# Antibody variants against a DUF1905 protein

The target is a bacterial DUF1905 domain-containing protein: MEGITVTVPLWRWQPATAPGAWYFVAIEGDAADRVRLAAISGQWLDGLRGFGSARVEARIGDSSWTTSVFPHRESGGWLLPVKAAIRKAEGLGEGDAVTVTVSL

The starting antibody Fv (chains numbered sequentially; H: marks heavy, L: light, and target residues have no prefix): VH: EVQLVQSGAEVKKPGSSVKVSCKASGYTSSDDRASWVRQAPGQGLEWMGEILLLFGLPYYAQKFQGRVTITADESTSTAYMELSSLRSEDTAVYYCARRQPGEVYFQYWGQGTLVTVSS VL: NFMLTQPHSVSESPGKTVTISCTRSSGSILLYSVQWYQQRPGSAPTTVIYRDDKRASGVPDRFSGSIDSSSNSASLTISGLKTEDEADYYCQSNDWIIYVIVFGGGTKLTVL

Computed backbone of the complex, before any changes:
């Protein structure tokens, strides 16, 4: 599957019960539909019949890593976690516009 | 090999809140979902919502949105469900359950907690 | 949301075979898996079948699950019925697009 690229703000999530903050980008709209379609088209059929995370290869700048995207019910899209090592390597902070490519 | 032990039965008045705990022991993963399912007397099972433990990210059934809060404390391996604005219709046994990443079934269930709402 | 419809009760004699149906009201049952749970009085549910036709650990071979796409339904079949099989049975499925989990209304199995 070819990569799906979005440029979206990095945002911070810290629920009251969590010991620290998590950082996400939200994949929404047409890009989210393309992620859904790619997952349906055969790579994770059992996962899609289950509850809704999809394994992706993510790329930001010079960094690539394997992770999962998780449903974001309010938008109908996906949340992609951006771990600290990636944020450090790419110089990213809360609110920065991030260009990310995901491939399934 | 996972055991889920819930807090004891509670009797509550209408309009109040209840918070049920569910402590996990044995082999668990932070990728699991801690889920809550209730059963009114003589009725079927009803999913209330769950929390993705890794991120503390909750998902709620629409019926309970605004009244239910699901949380987890990783340091004590305990999940919580709080239901507010209680009514007599909320009288039920409340179960916690766990499902693993990518799975759709509840592999482990707690023993249930009876919550009775009466004046 | 969708609904899962089960018969309220079924009964059959020991040694015989019973089938419990579970019909999904919307969305193709082929896109979403079906699970089956057994619940005895006073006890928590336990998993019998997951992902349509896979038995949970420790569940006897006489329990089986199936899907019928033409009727948009799933079935739990119990052959060689034993009195210990007398319980309530619930089907369960999901809709990952809207992130919801739904249980059927439950079926009381009586072994006469």

Every structure and binding effect here is a computational prediction, not a measurement.

1. H:p.Phe55Tyr alters a CDR-H2 ring lying against the target's Trp22, Phe24, Phe70 and Pro81. What does it do to affinity? Prediction: it raises it, and this variant becomes the parent sequence. Tyrosine keeps that packing and a backbone hydrogen bond to Trp13, while H:Arg99 gains a bond to the Phe51 backbone, which may help.

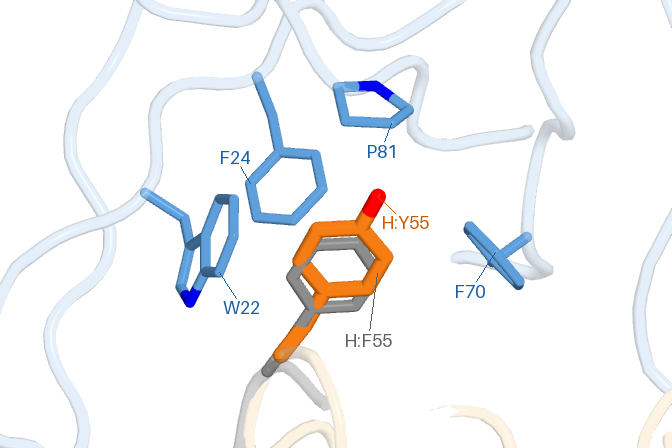
H:p.Phe55Tyr (old side chain gray, new orange) beside target Trp22, Phe24, Phe70 and Pro81 (blue). The close-ups each come from a single predicted structure, whose polar contacts are dashed; the text counts only contacts that most of the models share.

2. H:p.Glu50Arg changes a residue grazing Phe51, and L:p.Tyr99Arg one resting on Phe51, Gly52 and Pro71. Is the pair bad news for binding? Prediction: yes, very bad. The complex cannot be modelled reliably. Added positive charge may suit this nonpolar patch poorly, but neither mutation is tested alone.

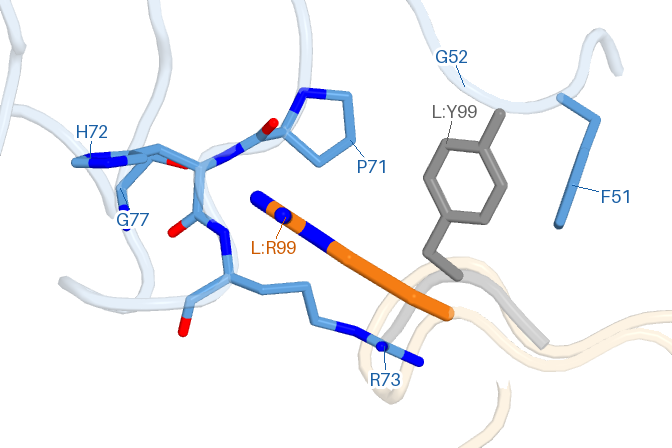
L:p.Tyr99Arg, overlaid on the parent's pose, near Phe51, Gly52 and Pro71.

3. H:p.Gly56Ala adds a methyl where CDR-H2 skims Trp13 and Pro15. How does it alter recognition of the target? Prediction: hardly at all. Alanine makes the same faint contacts, probably being too short to reach further.

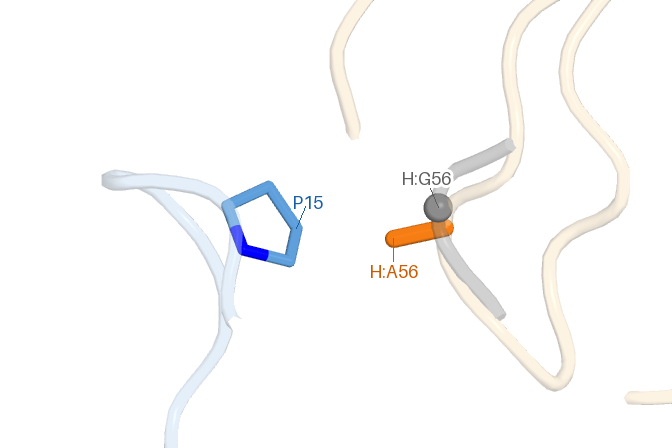
H:p.Gly56Ala beside Pro15.

4. H:p.Gly56Tyr replaces that same glycine with a large ring. Should we prioritize it? Prediction: yes, binding rises, and it joins the parent sequence. Tyrosine spreads over Trp22 and loop residues Pro15, Thr17, Ala18 and Pro19, while H:Asp73 meets Thr17. This coverage apparently outweighs losing H:Leu54's packing on Trp22 and H:Arg99's bond to Phe51.

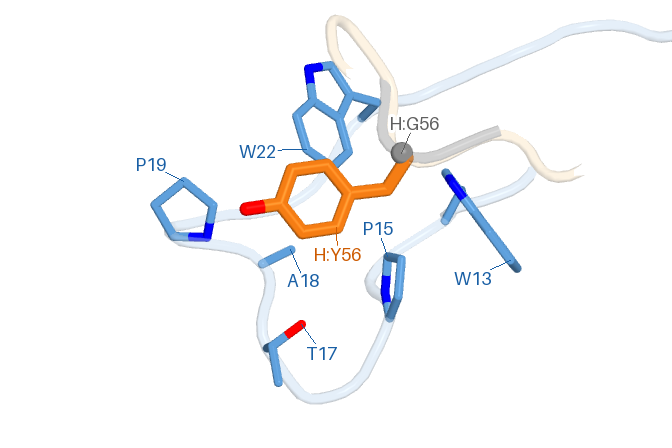
H:p.Gly56Tyr with Pro15, Thr17, Ala18, Pro19 and Trp22.

5. H:p.Val104Asp puts a charge where CDR-H3 leans on Gly50. What happens to affinity? Prediction: it stays about the same. Aspartate keeps that contact and hydrogen-bonds to the Phe51 backbone, perhaps only repaying the cost of shedding water.

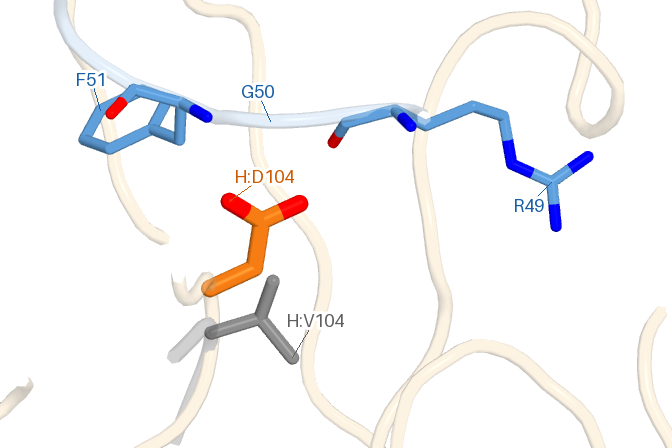
H:p.Val104Asp with Arg49, Gly50 and Phe51.

6. L:p.Leu30Thr and L:p.Asp52Ser replace a CDR-L1 leucine brushing Arg49 and a CDR-L2 aspartate salt-bridged to it. Is that bad news? Prediction: neither good nor bad. Neither new residue holds a lasting contact, suggesting that the salt bridge contributes little.

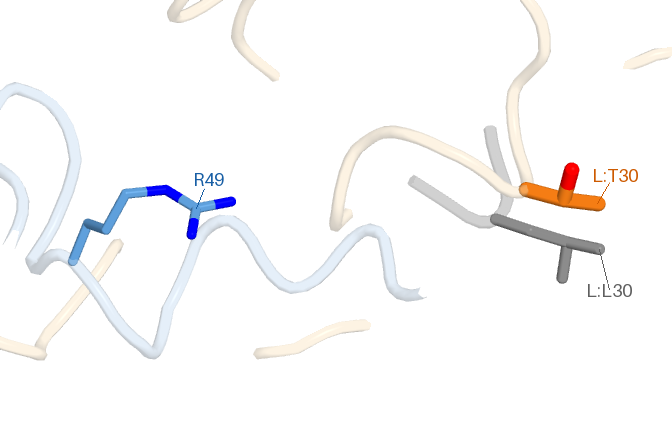
L:p.Leu30Thr beside Arg49.

7. L:p.Tyr32His and L:p.Trp96Phe shrink two aromatics, the first just reaching Arg49, the second lying against Ala39, Leu48 and Trp78. How does recognition respond? Prediction: it is essentially unchanged. Histidine still grazes Arg49, and phenylalanine meets Ile40 and Leu48, so a smaller ring seems adequate.

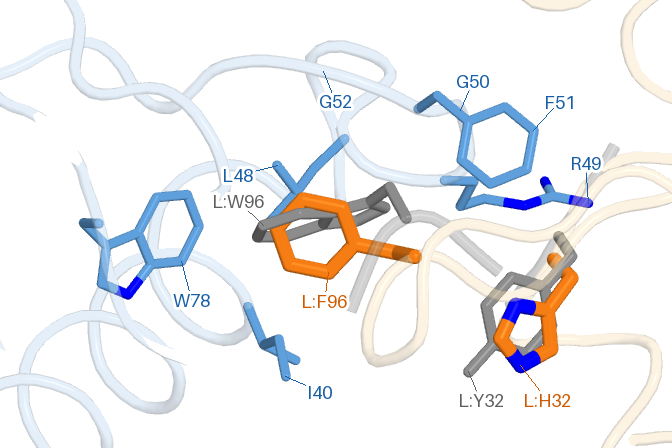
L:p.Trp96Phe and L:p.Tyr32His with Ile40, Leu48, Arg49 and Trp78.

8. H:p.Tyr59Lys removes a CDR-H2 tyrosine that sits on Pro71 and hydrogen-bonds to its backbone. Does it deserve priority? Prediction: no, binding falls sharply. No dependable binding arrangement emerges, plausibly because flexible, charged lysine cannot replace a ring with a precisely placed hydroxyl.

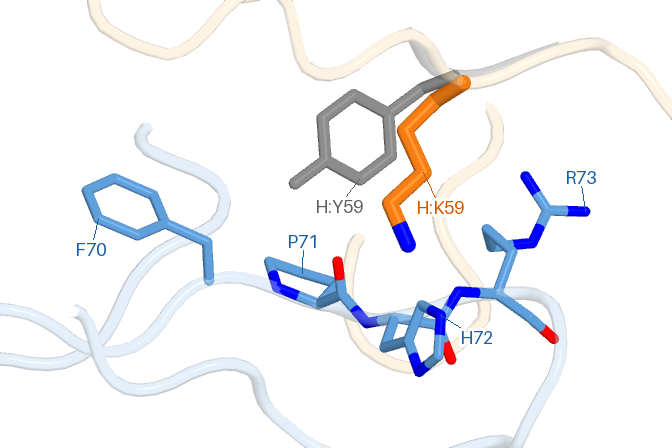
H:p.Tyr59Lys, overlaid on the parent's pose, near Pro71 and Arg73.

9. H:p.Gly102Val enlarges a CDR-H3 residue skimming Phe51, and L:p.Ile97Trp a CDR-L3 residue against helical Arg36 and Ile40. What do they do to affinity? Prediction: they leave it much as it is. Valine only brushes Leu48, Arg49 and Gly50. Tryptophan adds Leu37, but contacts lost elsewhere, with Pro19 and Ala39, may offset that.

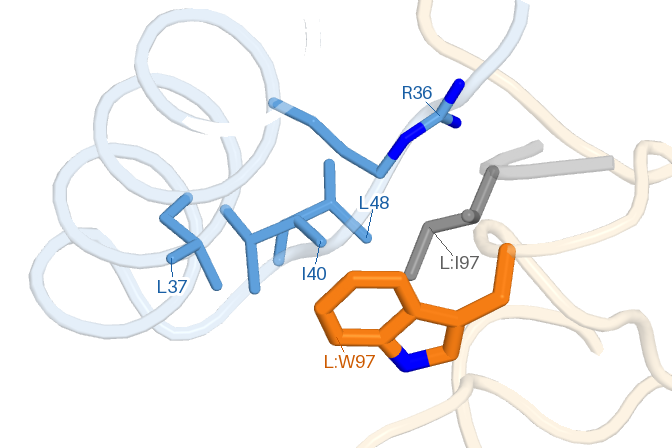
L:p.Ile97Trp with Arg36, Leu37 and Ile40.

10. L:p.Leu31Phe changes a CDR-L1 leucine resting on Leu45. Is this bad for binding? Prediction: no, nor is it good. The ring gives up Leu45 and merely grazes Arg49, so that packing appears dispensable.

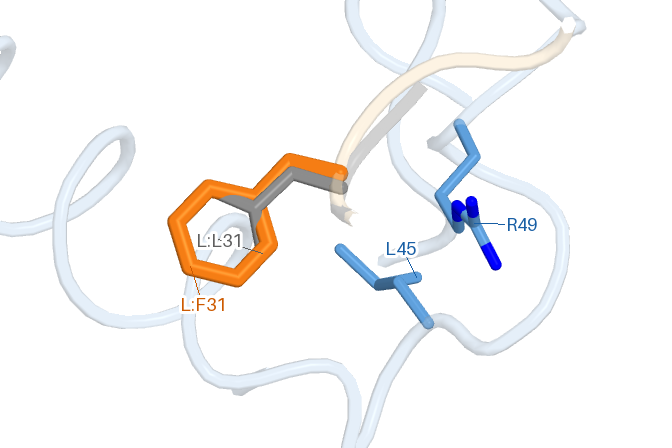
L:p.Leu31Phe with Leu45 and Arg49.

11. H:p.Arg33Leu replaces a CDR-H1 arginine hydrogen-bonded to the Phe51 backbone, and L:p.Ile97Asn the isoleucine on Arg36 and Ile40. How is recognition affected? Prediction: scarcely. Leucine finds no stable partner, while asparagine hydrogen-bonds to Arg36 and L:Trp96 to the Arg49 backbone. Gains and losses may cancel.

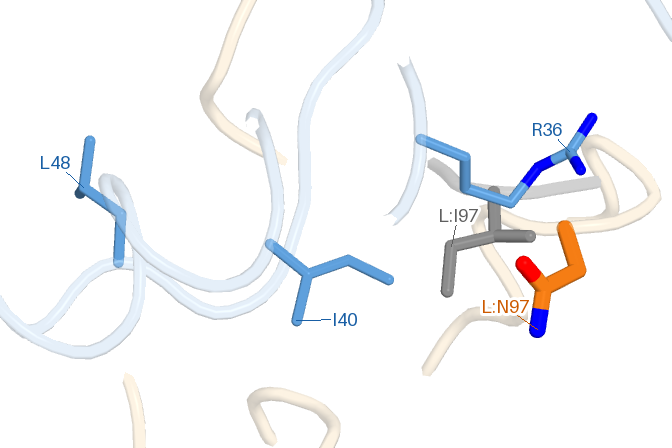
L:p.Ile97Asn with Arg36, Ile40 and Leu48.

12. H:p.Tyr56Ile replaces the ring covering the Pro15 loop, and L:p.Tyr99Phe trims a residue contacting Gly52, Pro71 and Arg73. Should this pair be made first? Prediction: no, binding falls. Isoleucine misses Thr17 and Pro19, while phenylalanine lies against Phe51 and Pro71 without the backbone bond to Arg73. Either loss could matter.

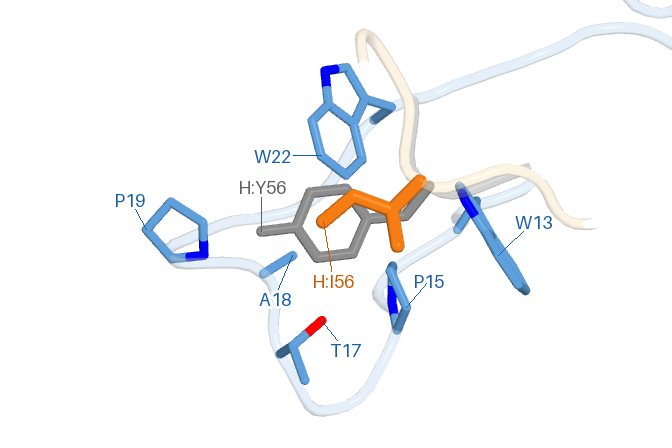
H:p.Tyr56Ile with Pro15, Thr17, Ala18, Pro19 and Trp22.

13. L:p.Asn94Thr changes a CDR-L3 residue at the fringe of Arg49 and Gly50. What becomes of affinity? Prediction: it holds roughly steady. Threonine settles against Phe51 and L:Trp96 against Ile40. The contacts do not explain why this brings no gain.

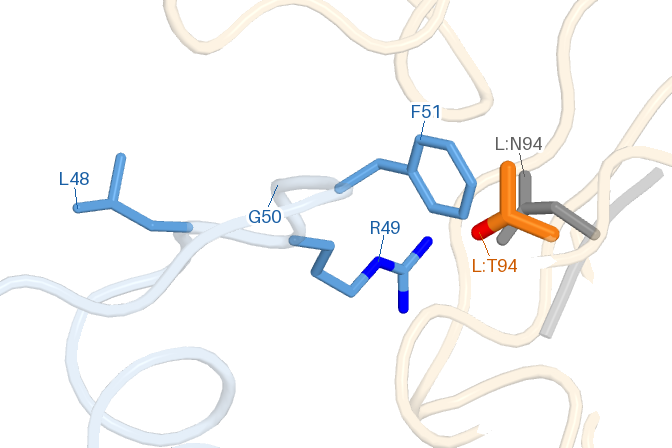
L:p.Asn94Thr with Arg49, Gly50 and Phe51.

14. H:p.Arg33Tyr replaces the arginine bonded to Phe51, and L:p.Asn94Asp the asparagine skimming Arg49 and Gly50. Are they bad news? Prediction: no, good news, and both enter the parent sequence. Tyrosine lightly touches Phe51 and Phe70, aspartate rests on Phe51, and H:Tyr60 loses its backbone bond to Arg73. Threonine at L:94 also reaches Phe51, without benefit, so reduced positive charge may matter more than packing, although neither mutation can be credited alone.

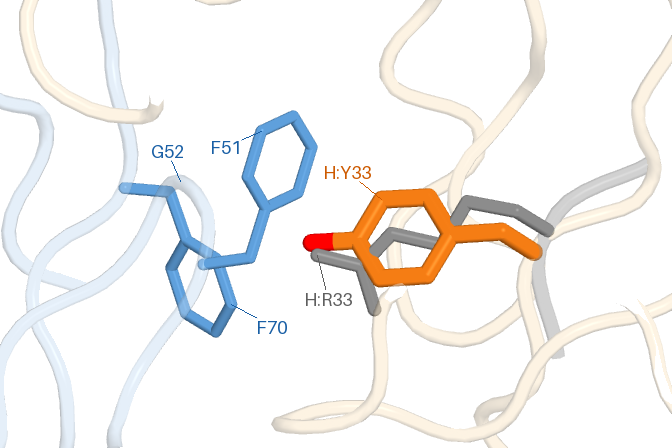
H:p.Arg33Tyr with Phe51, Gly52 and Phe70.

15. H:p.Tyr59Trp enlarges the residue that lies against Pro71 and Arg73 and bonds to the Pro71 backbone. How does recognition change? Prediction: it worsens greatly. Tryptophan keeps the packing but loses the hydrogen bond, which points to the importance of tyrosine's hydroxyl.

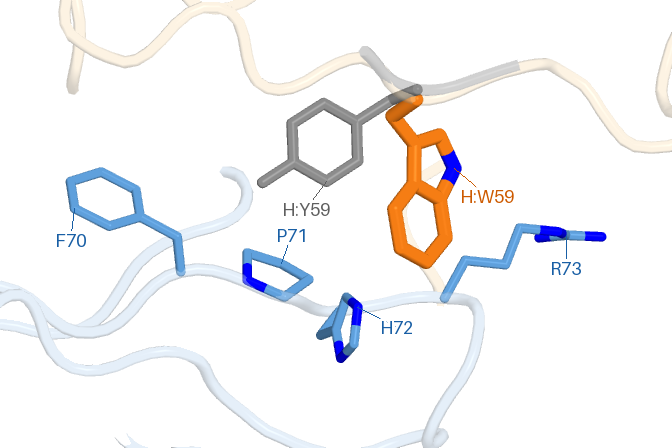
H:p.Tyr59Trp with Pro71 and Arg73.

16. H:p.Leu54Ile alters a residue grazing Trp22, and H:p.Tyr56Gly removes the ring on the Pro15 loop. Should we prioritize them? Prediction: no, binding drops steeply. Isoleucine gains packing and a backbone bond with Trp22, but glycine only skims Trp13 and Pro15. Given trial 4, the uncovered loop is the likely cause.

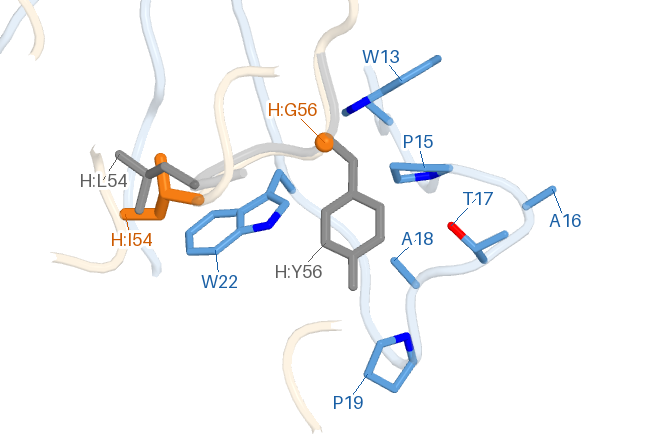
H:p.Tyr56Gly and H:p.Leu54Ile with Trp13, Pro15 and Trp22.

17. H:p.Tyr56Glu exchanges that same loop-covering ring for an acid. What does this do to affinity? Prediction: it lowers it greatly. Glutamate keeps Pro15 and hydrogen-bonds to Thr17, apparently a poor substitute for covering Ala18, Pro19 and Trp22.

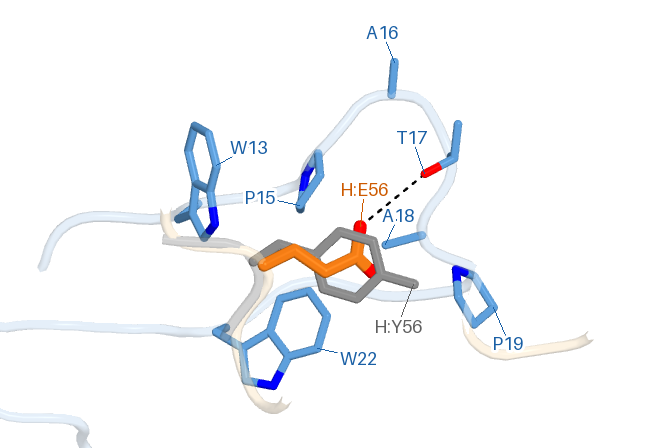
H:p.Tyr56Glu with Pro15, Thr17, Ala18, Pro19 and Trp22.

The top-ranked variant is that of trial 14, carrying H:p.Arg33Tyr, H:p.Phe55Tyr, H:p.Gly56Tyr and L:p.Asn94Asp. Its interface is modelled confidently, and it is predicted to bind far better than the start.

Its sequence: VH: EVQLVQSGAEVKKPGSSVKVSCKASGYTSSDDYASWVRQAPGQGLEWMGEILLLYYLPYYAQKFQGRVTITADESTSTAYMELSSLRSEDTAVYYCARRQPGEVYFQYWGQGTLVTVSS VL: NFMLTQPHSVSESPGKTVTISCTRSSGSILLYSVQWYQQRPGSAPTTVIYRDDKRASGVPDRFSGSIDSSSNSASLTISGLKTEDEADYYCQSDDWIIYVIVFGGGTKLTVL

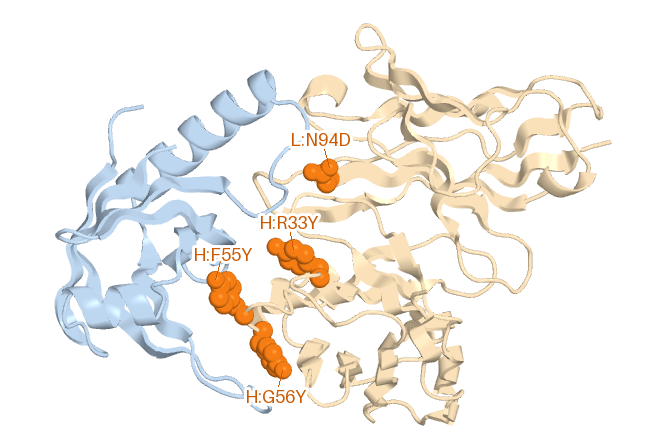
The whole final complex, with the target pale blue, the binder pale orange and side chains differing from the start as orange spheres.

What, then, does this target want? The predictions favor an aromatic CDR-H2: H:Tyr55 against the strand residues Trp22, Phe24, Phe70 and Pro81, H:Tyr56 across the Pro15 loop, and H:Tyr59 bonded to the Pro71 backbone, with H:Leu52 and H:Leu57 adding nonpolar support. They also favor H:Tyr33 together with L:Asp94, around a Phe51 that CDR-H3 and the CDR-L3 rings L:Trp96 and L:Tyr99 help enclose. They tolerate the changes tried near Arg49 and the Ile40 helix. They argue against small, aliphatic or acidic residues at H:56, lysine or tryptophan at H:59, and paired arginines at H:50 and L:99.